Q: This nanobody covers a face of the DUF551 domain-containing protein where water-shy strand residues meet loops carrying acidic ones. The sequences are numbered sequentially along each chain. The target, possibly one domain of a longer protein, is: MIHEARHKMSDGFGIDWISVDERLPESKEGQWSKDVIALSDSGDVFKLAFMGGYWQRTQAFIDSGATKVTHWMPLIYPDD
The starting nanobody is: EVQLVESGGGLVQAGGSLRLSCVASGIILEGRSLAWYRQPPGNERDWVATIYRRSTVYADSVKGRFTVSRDNAKNTLYLQMNSLEPEDTATYYCWDWRSRIWGQGTLVTVSS

Folding the sequences together gives this model.
Amino acid sequence: MIHEARHKMSDGFGIDWISVDERLPESKEGQWSKDVIALSDSGDVFKLAFMGGYWQRTQAFIDSGATKVTHWMPLIYPDD
Amino acid sequence: EVQLVESGGGLVQAGGSLRLSCVASGIILEGRSLAWYRQPPGNERDWVATIYRRSTVYADSVKGRFTVSRDNAKNTLYLQMNSLEPEDTATYYCWDWRSRIWGQGTLVTVSS
């Protein structure tokens, strides 16, 4: 999905956040995705992975009172 | 022109502390998702921490030792590094996801 590299303001979060309603992290069946930065409904950020319709529920996520992930961004590893 | 300028690196003994700064121009840092990365000598860049609004998340290797903060009035992102270890030796970069701009980096060397 290359068009996310251009700036969009579709949900008020800007181009740096990807809505879970638009796209989810890639994962192979039965495996966690690569870790991503996830934004929850509590307004907190976490390092989480995604698998088969489910977001990882770390203790930090549970303790925050978050109930769902709303947006995410990849951990960027820039090419030099 | 957007620029990010890191500073505050240097030589420090293990167990010591340093505070890095990343001053931005051409953009306003408030409200952005910002990150620190580091590149150990001869290795790839590693993610260190991300801050968004009032929330932060850290790589496991630095959790409890490093703290990220932002001073919106100075348009500056900070990294407070405590209990430094030789494995923390790296060039440290700040990153703004929206503009996709790196700074030039600031070198931290931790001697044993």
What holds the two together?

A: The complexes are modelled and the binding outcomes are computed from them; nothing here is measured. In the starting model, the binder's Trp47, Thr50, Tyr52 and Val57 cover the target's Ile37, Leu39, Val45, Phe46, Lys47 and Leu75, with Tyr52 also against Trp17. Ser55 sits by Asp44, Ser33 by Met73. In CDR3, Trp97 and Arg98 reach the loop around Asp16.

Q: Trial 1 is Tyr52Met, in CDR2. Tyr52 lies against the target's Trp17, Leu39 and Val45. Does another water-shy side chain serve?

A: The edit is predicted to be very harmful, so the parent is unchanged. The model finds no reliable placement for Met52. A likely reason is that flexible Met lacks the flat aromatic ring that Tyr offers Trp17 and its neighbors.

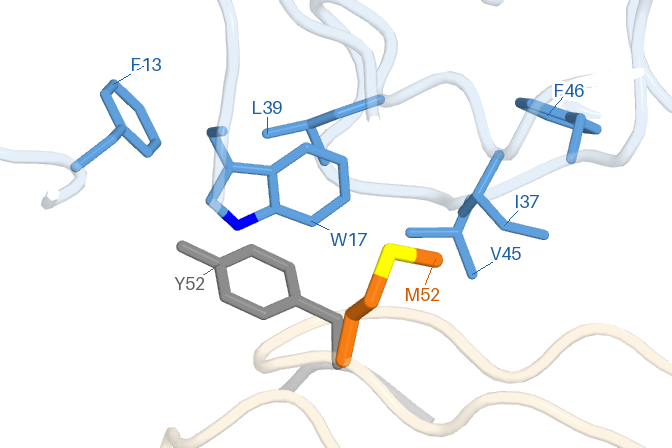
Tyr52Met laid onto the parent's pose, with the old side chain gray, the new one orange and target residues Trp17, Leu39 and Val45 among those in blue. Here and below, any dashes link polar atoms that lie close in one sampled model; the text counts only contacts that most of the models share.

Q: Trial 2 is Arg98Lys, in CDR3. Arg98 forms a salt bridge with the target's Asp16 and a side-chain hydrogen bond to the backbone of Phe13. Is keeping the positive charge enough?

A: The score hardly moves: the edit looks harmless but brings no gain, and the parent stays. Lys98 only grazes Asp16, while the binder's Asp60 gains a salt bridge with the target's Lys47. That new bridge may offset the weaker contact at Asp16.

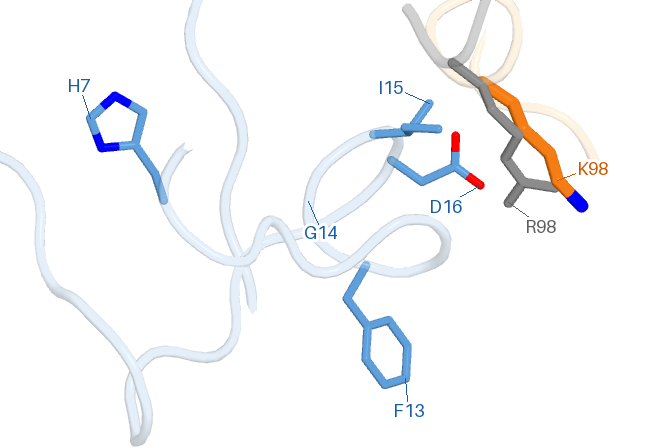
Arg98Lys beside the target's Phe13 and Asp16.

Q: Trial 3 combines Ser33Pro, Thr50Leu and Trp97Arg. Ser33 touches the target's Met73, Thr50 touches Ile37, and Trp97 lies against Asp16, Met73 and Pro74. What does the trio do?

A: It is a better predicted binder, and all three edits carry forward into the new parent. Pro33 now meets Asp16, Trp17 and Met73; Leu50 meets Ile37, Val45 and Met73. Arg97 touches Met73 and hydrogen-bonds through its side chain to the backbone of Asp16, and Arg98 also reaches Ile15. The wider water-shy contact probably helps, but the edits came together, so none earns the credit alone.

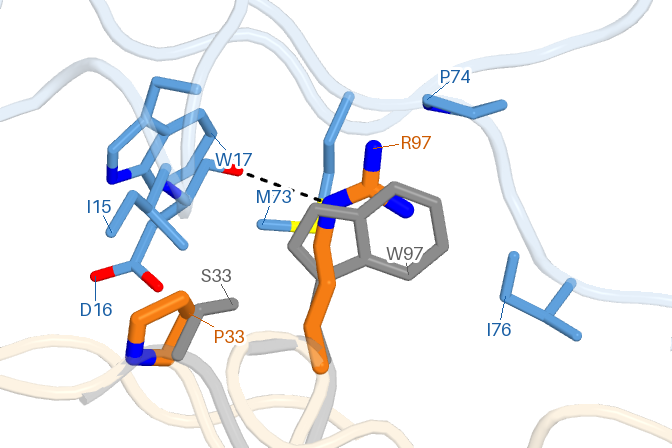
Ser33Pro and Trp97Arg near the target's Asp16, Trp17 and Met73.

Q: Trial 4 is Ser55Asn, in CDR2. In the parent, Ser55 packs against the target's Asp44 and hydrogen-bonds to it and to the backbone of Val45. Can a larger polar side chain take over?

A: No: the complex is predicted to be strongly destabilized, and Ser55 stays. Asn55 has no dependable position in the model. Asn can still hydrogen-bond, so its extra size is the likelier problem.

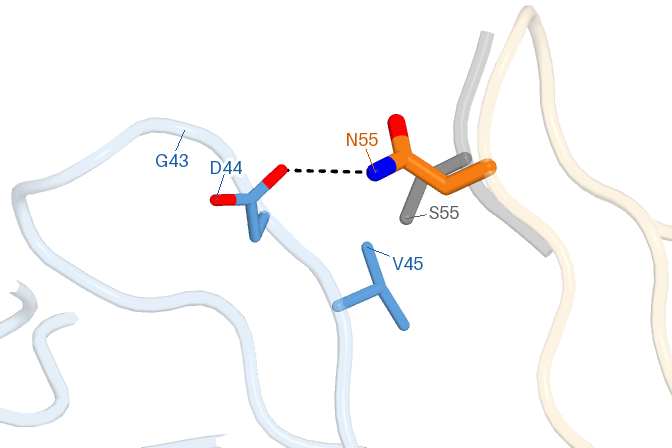
Ser55Asn beside the target's Gly43, Asp44 and Val45.

Q: Trial 5 is Ser55Ala, Arg97Lys and Arg98Tyr together. Ser55 holds Asp44 and Val45 as before, Arg97 holds the backbone of Asp16 and touches Met73, and Arg98 pairs with Asp16 and touches Ile15. What follows?

A: By the score the triple edit is far inferior, and the parent is kept. None of the three new side chains is placed with confidence. Ala55 cannot make the side-chain hydrogen bonds of Ser, and Tyr98 gives up a positive charge near Asp16. Either loss could contribute; the trial cannot separate them.

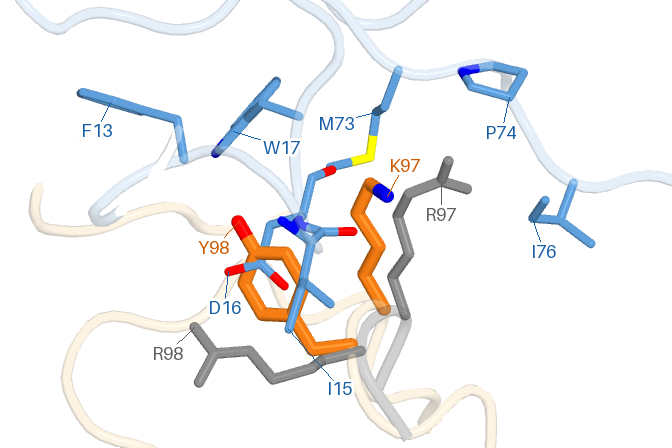
Arg97Lys and Arg98Tyr laid onto the parent's pose, near the target's Ile15, Asp16 and Met73.

Q: Trial 6 is Ser55Lys. Ser55 still sits against the target's Asp44 and the backbone of Val45. Might a positive charge suit that acidic neighbor?

A: The prediction is much weaker binding, so Ser55 remains. Lys55 gets no trustworthy pose. Opposite charge alone evidently does not rescue the site in the model, perhaps because Lys is so much longer than Ser.

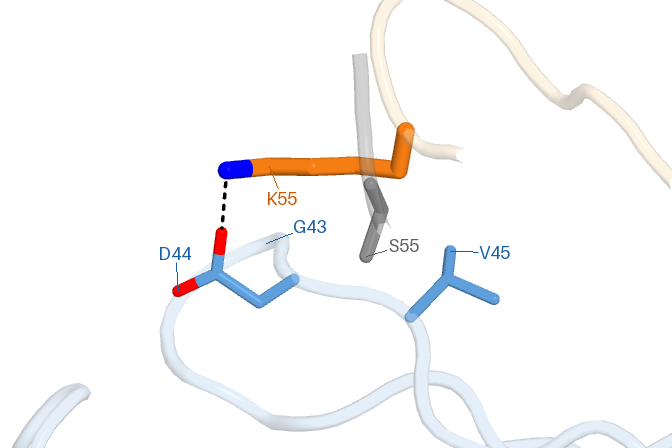
Ser55Lys beside the target's Gly43, Asp44 and Val45.

Q: Trial 7 joins Ser55Asp, Val57Pro and Arg97Tyr. Ser55 contacts Asp44 and Val45, Val57 covers Val45, Phe46 and Lys47, and Arg97 contacts Asp16 and Met73. How does this set fare?

A: It is a far poorer predicted binder, and nothing is carried forward. The model is unsure of all three replacements. Asp55 would face the target's Asp44, where like charges should repel, though the other two edits may share the blame.

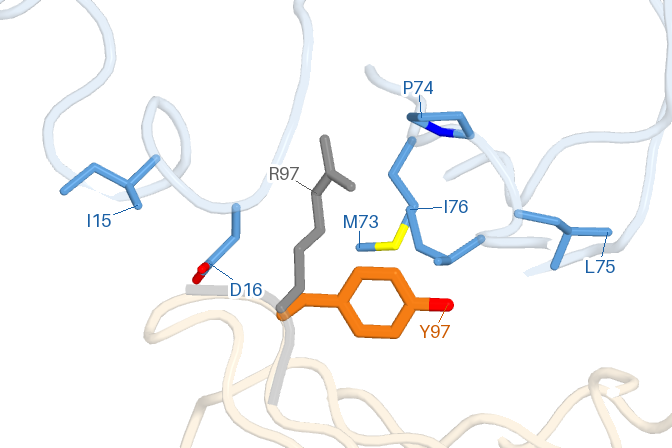
Arg97Tyr laid onto the parent's pose, near the target's Asp16, Met73 and Pro74.

Q: Trial 8 is Ile28Thr, in CDR1. Ile28 has no steady contact with the target. Can an edit there matter?

A: It is predicted to be helpful, and Thr28 joins the parent. Thr28 has no steady target contact either, so the interface does not explain the gain. Swapping a water-shy side chain for a polar one may simply suit a position away from the target.

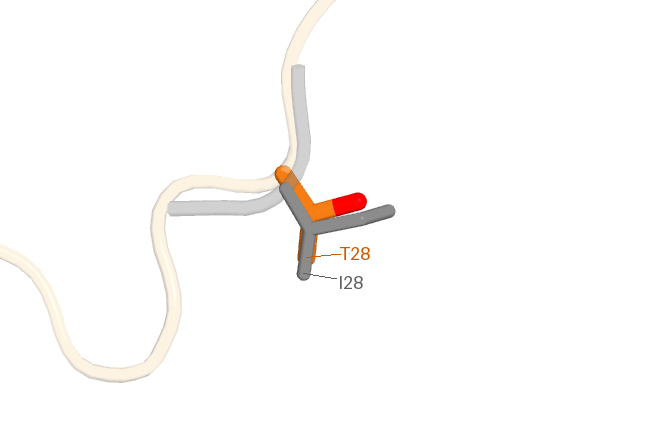
Ile28Thr, with no target residue close enough to be drawn.

Q: Trial 9 is Gly31Asp, Leu50Ile and Arg98Glu. Gly31 brushes the target's Asp16, Leu50 packs against Ile37 and Val45, and Arg98 pairs with Asp16. What happens?

A: The complex is predicted to be much less stable, and the parent stands. No new side chain has a confident pose. Asp31 and Glu98 both bring negative charge toward Asp16, so repulsion is a plausible cause; the effect of Leu50Ile cannot be isolated.

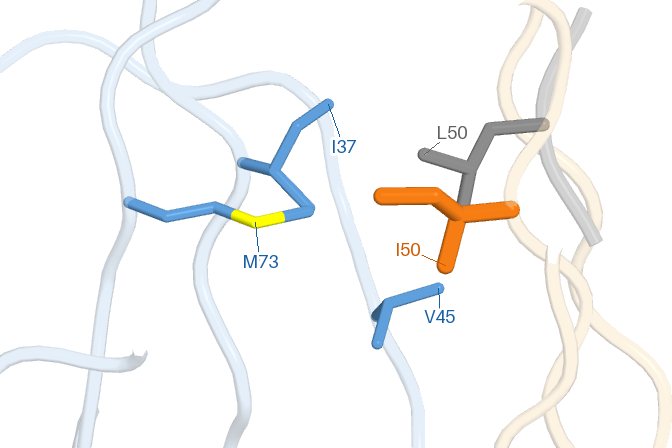
Leu50Ile near the target's Ile37, Val45 and Met73.

Q: Trial 10 is Thr56Val, Val57Trp and Arg97Tyr. Thr56 only skims the target's Val45, Val57 covers Val45, Phe46 and Lys47, and Arg97 contacts Asp16 and Met73. Do bigger, greasier side chains pay?

A: Not here: the set is far inferior by the score and is dropped. All three replacements lack a dependable position. Trp57 is much bulkier than Val and Tyr97 loses a positive charge, but the trial does not show which edit costs most.

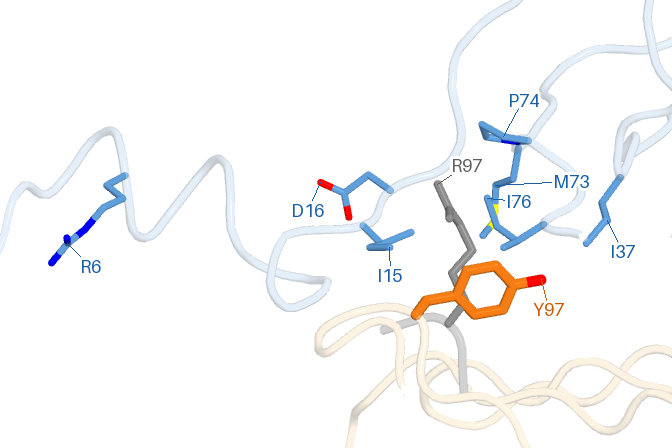
Arg97Tyr near the target's Asp16, Met73 and Pro74.

Q: Trial 11 is Tyr52Arg. Tyr52 still lies against the target's Trp17, Leu39 and Val45. Could a long, charged side chain replace it?

A: Much weaker binding is predicted, and Tyr52 is retained. Arg52 cannot be placed reliably. A charge is probably a poor match for this largely water-shy patch.

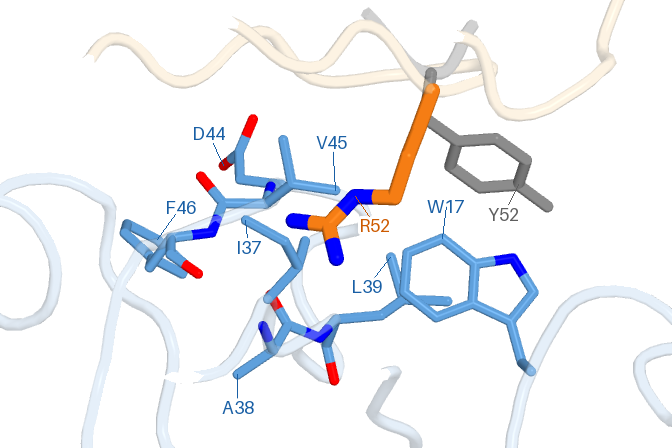
Tyr52Arg laid onto the parent's pose, near the target's Trp17, Leu39 and Val45.

Q: Trial 12 is Trp95Asn, in CDR3. Trp95 makes no steady contact with the target. What changes?

A: This is a far better predicted binder, and Asn95 enters the parent. Asn95 makes no steady contact itself, but elsewhere in CDR3 Arg97 gains a salt bridge with the target's Asp80, while Arg100 gains one with Asp79 and packs against Tyr77. Replacing bulky Trp may let the loop settle differently, an indirect effect the contacts suggest but do not prove.

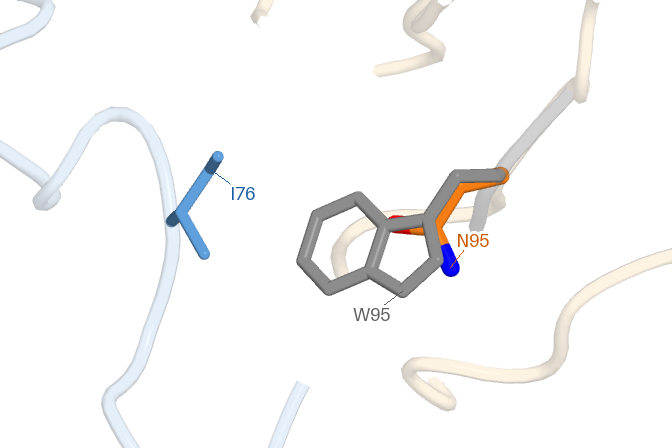
Trp95Asn, with the target's Ile76 nearby.

Q: Trial 13 is Pro33Leu, in CDR1. Pro33 touches the target's Asp16, Trp17 and Met73. Is Leu an easy substitute?

A: It is predicted to be very harmful, so Pro33 stays. Leu33 keeps Trp17 and Met73 but loses Asp16, and the whole pose shifts. Tyr37 loses Ile76, Trp47 loses Ile37 and Leu50 loses Val45, while Arg97 turns to the backbone of Pro74 and Leu75. Leu's different shape and greater flexibility may disturb the fit.

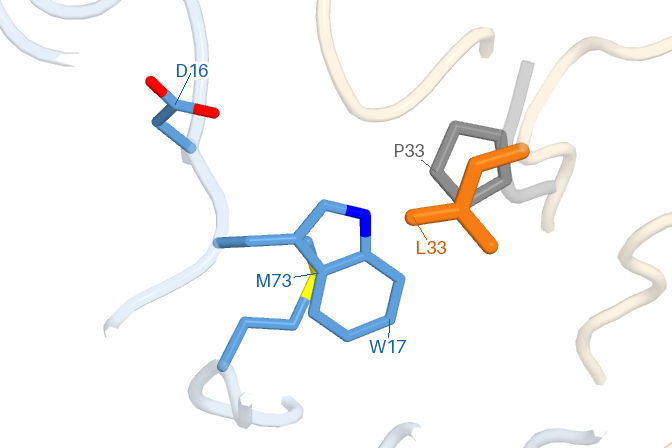
Pro33Leu near the target's Asp16, Trp17 and Met73.

Q: Trial 14 is Leu50Phe, Tyr52Met and Arg100Tyr. Leu50 packs against Ile37 and Val45, Tyr52 against Trp17, Leu39 and Val45, and Arg100 against Tyr77 while pairing with Asp79 and Asp80. How does the trio do?

A: The score puts it far below the parent, which is unchanged. None of the new side chains is confidently placed. Tyr100 cannot replace Arg's charge beside two acidic residues, but Tyr52Met already looks damaging alone in trial 1, so the blame cannot be divided.

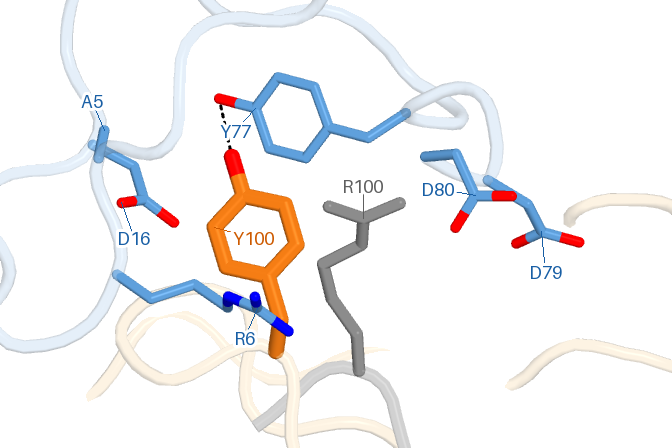
Arg100Tyr near the target's Tyr77, Asp79 and Asp80.

Q: Trial 15 is Arg97Tyr on its own. Arg97 now packs against the target's Met73 and forms a salt bridge with Asp80. What does Tyr do here?

A: It is predicted to destabilize the complex badly, and Arg97 stays. Tyr97 touches Met73, Leu75 and Tyr77 and hydrogen-bonds through its side chain to the backbone of Pro74 and Leu75. The salt bridge with Asp80 is gone, though, as is Trp102's contact there. Losing that charge pairing probably outweighs the added contacts.

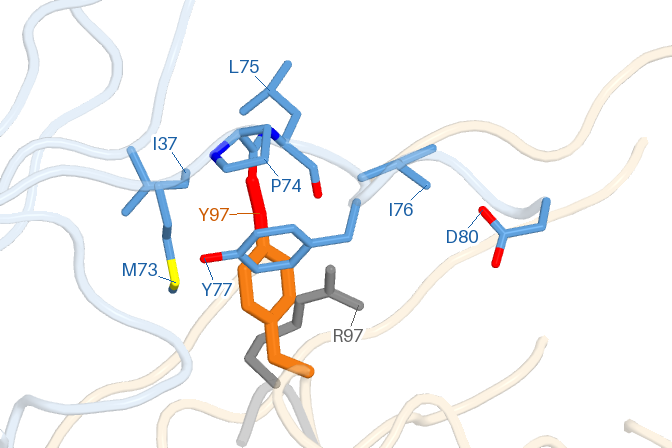
Arg97Tyr near the target's Met73, Leu75, Tyr77 and Asp80.

Q: Trial 16 is Leu50Asp. Leu50 packs against the target's Ile37 and Val45. Can an acidic side chain sit there?

A: Far weaker binding is predicted, and Leu50 is kept. Asp50 has no confident placement. A negative charge is likely costly against two water-shy residues.

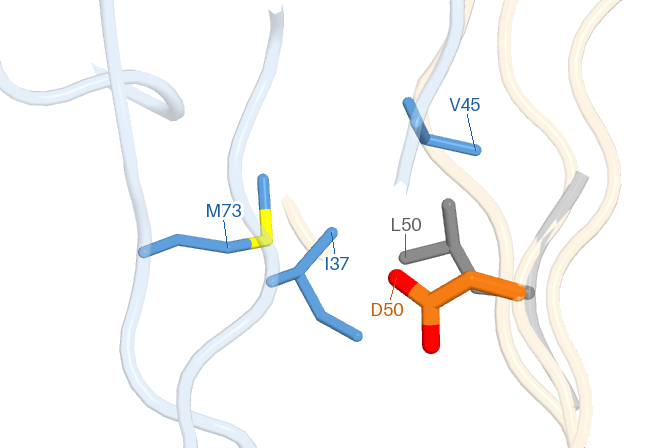
Leu50Asp laid onto the parent's pose, near the target's Ile37, Val45 and Met73.

Q: Which design is the overall best, then?

A: It is the parent from trial 12, carrying Ile28Thr, Ser33Pro, Thr50Leu, Trp95Asn and Trp97Arg, and it is far superior to the start by the score. Its sequence is: EVQLVESGGGLVQAGGSLRLSCVASGITLEGRPLAWYRQPPGNERDWVALIYRRSTVYADSVKGRFTVSRDNAKNTLYLQMNSLEPEDTATYYCNDRRSRIWGQGTLVTVSS

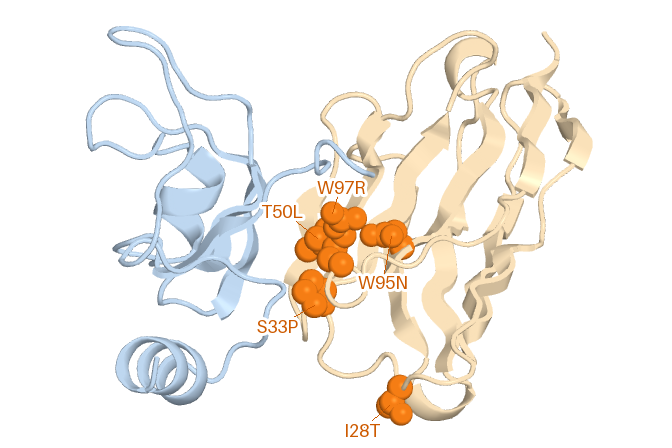
The whole complex, with the target pale blue, the binder pale orange and the side chains that differ from the start as orange spheres.

Q: What does this target want from a binder?

A: The predictions favor a water-shy center with positive charge at its acidic edge. Against Ile37, Leu39, Val45 and Trp17, they favor Leu50 and aromatic Tyr52; Asp50, Met52 and Arg52 each fare far worse alone, while Ile50 and Phe50 were tried only in company. Beside Asp44, small, polar Ser55 is preferred: Asn and Lys each fail alone in the predictions, and Ala and Asp fail within sets. Pro33 is favored over Leu near Trp17 and Met73.

In CDR3, Arg97 and Arg100 suit Asp79 and Asp80. Tyr97 is harmful alone, but Tyr100 was never isolated. Arg98 suits Asp16, and Lys was tolerated there in the starting design. Val57 fits over Val45, Phe46 and Lys47, though Pro and Trp were tested only alongside other edits. Away from direct contact, polar Thr28 and Asn95 are preferred to Ile and Trp, for reasons the contacts leave open. The things to avoid are charge in the water-shy center, larger side chains at Ser55, and trading Arg97's charge for extra aromatic contact.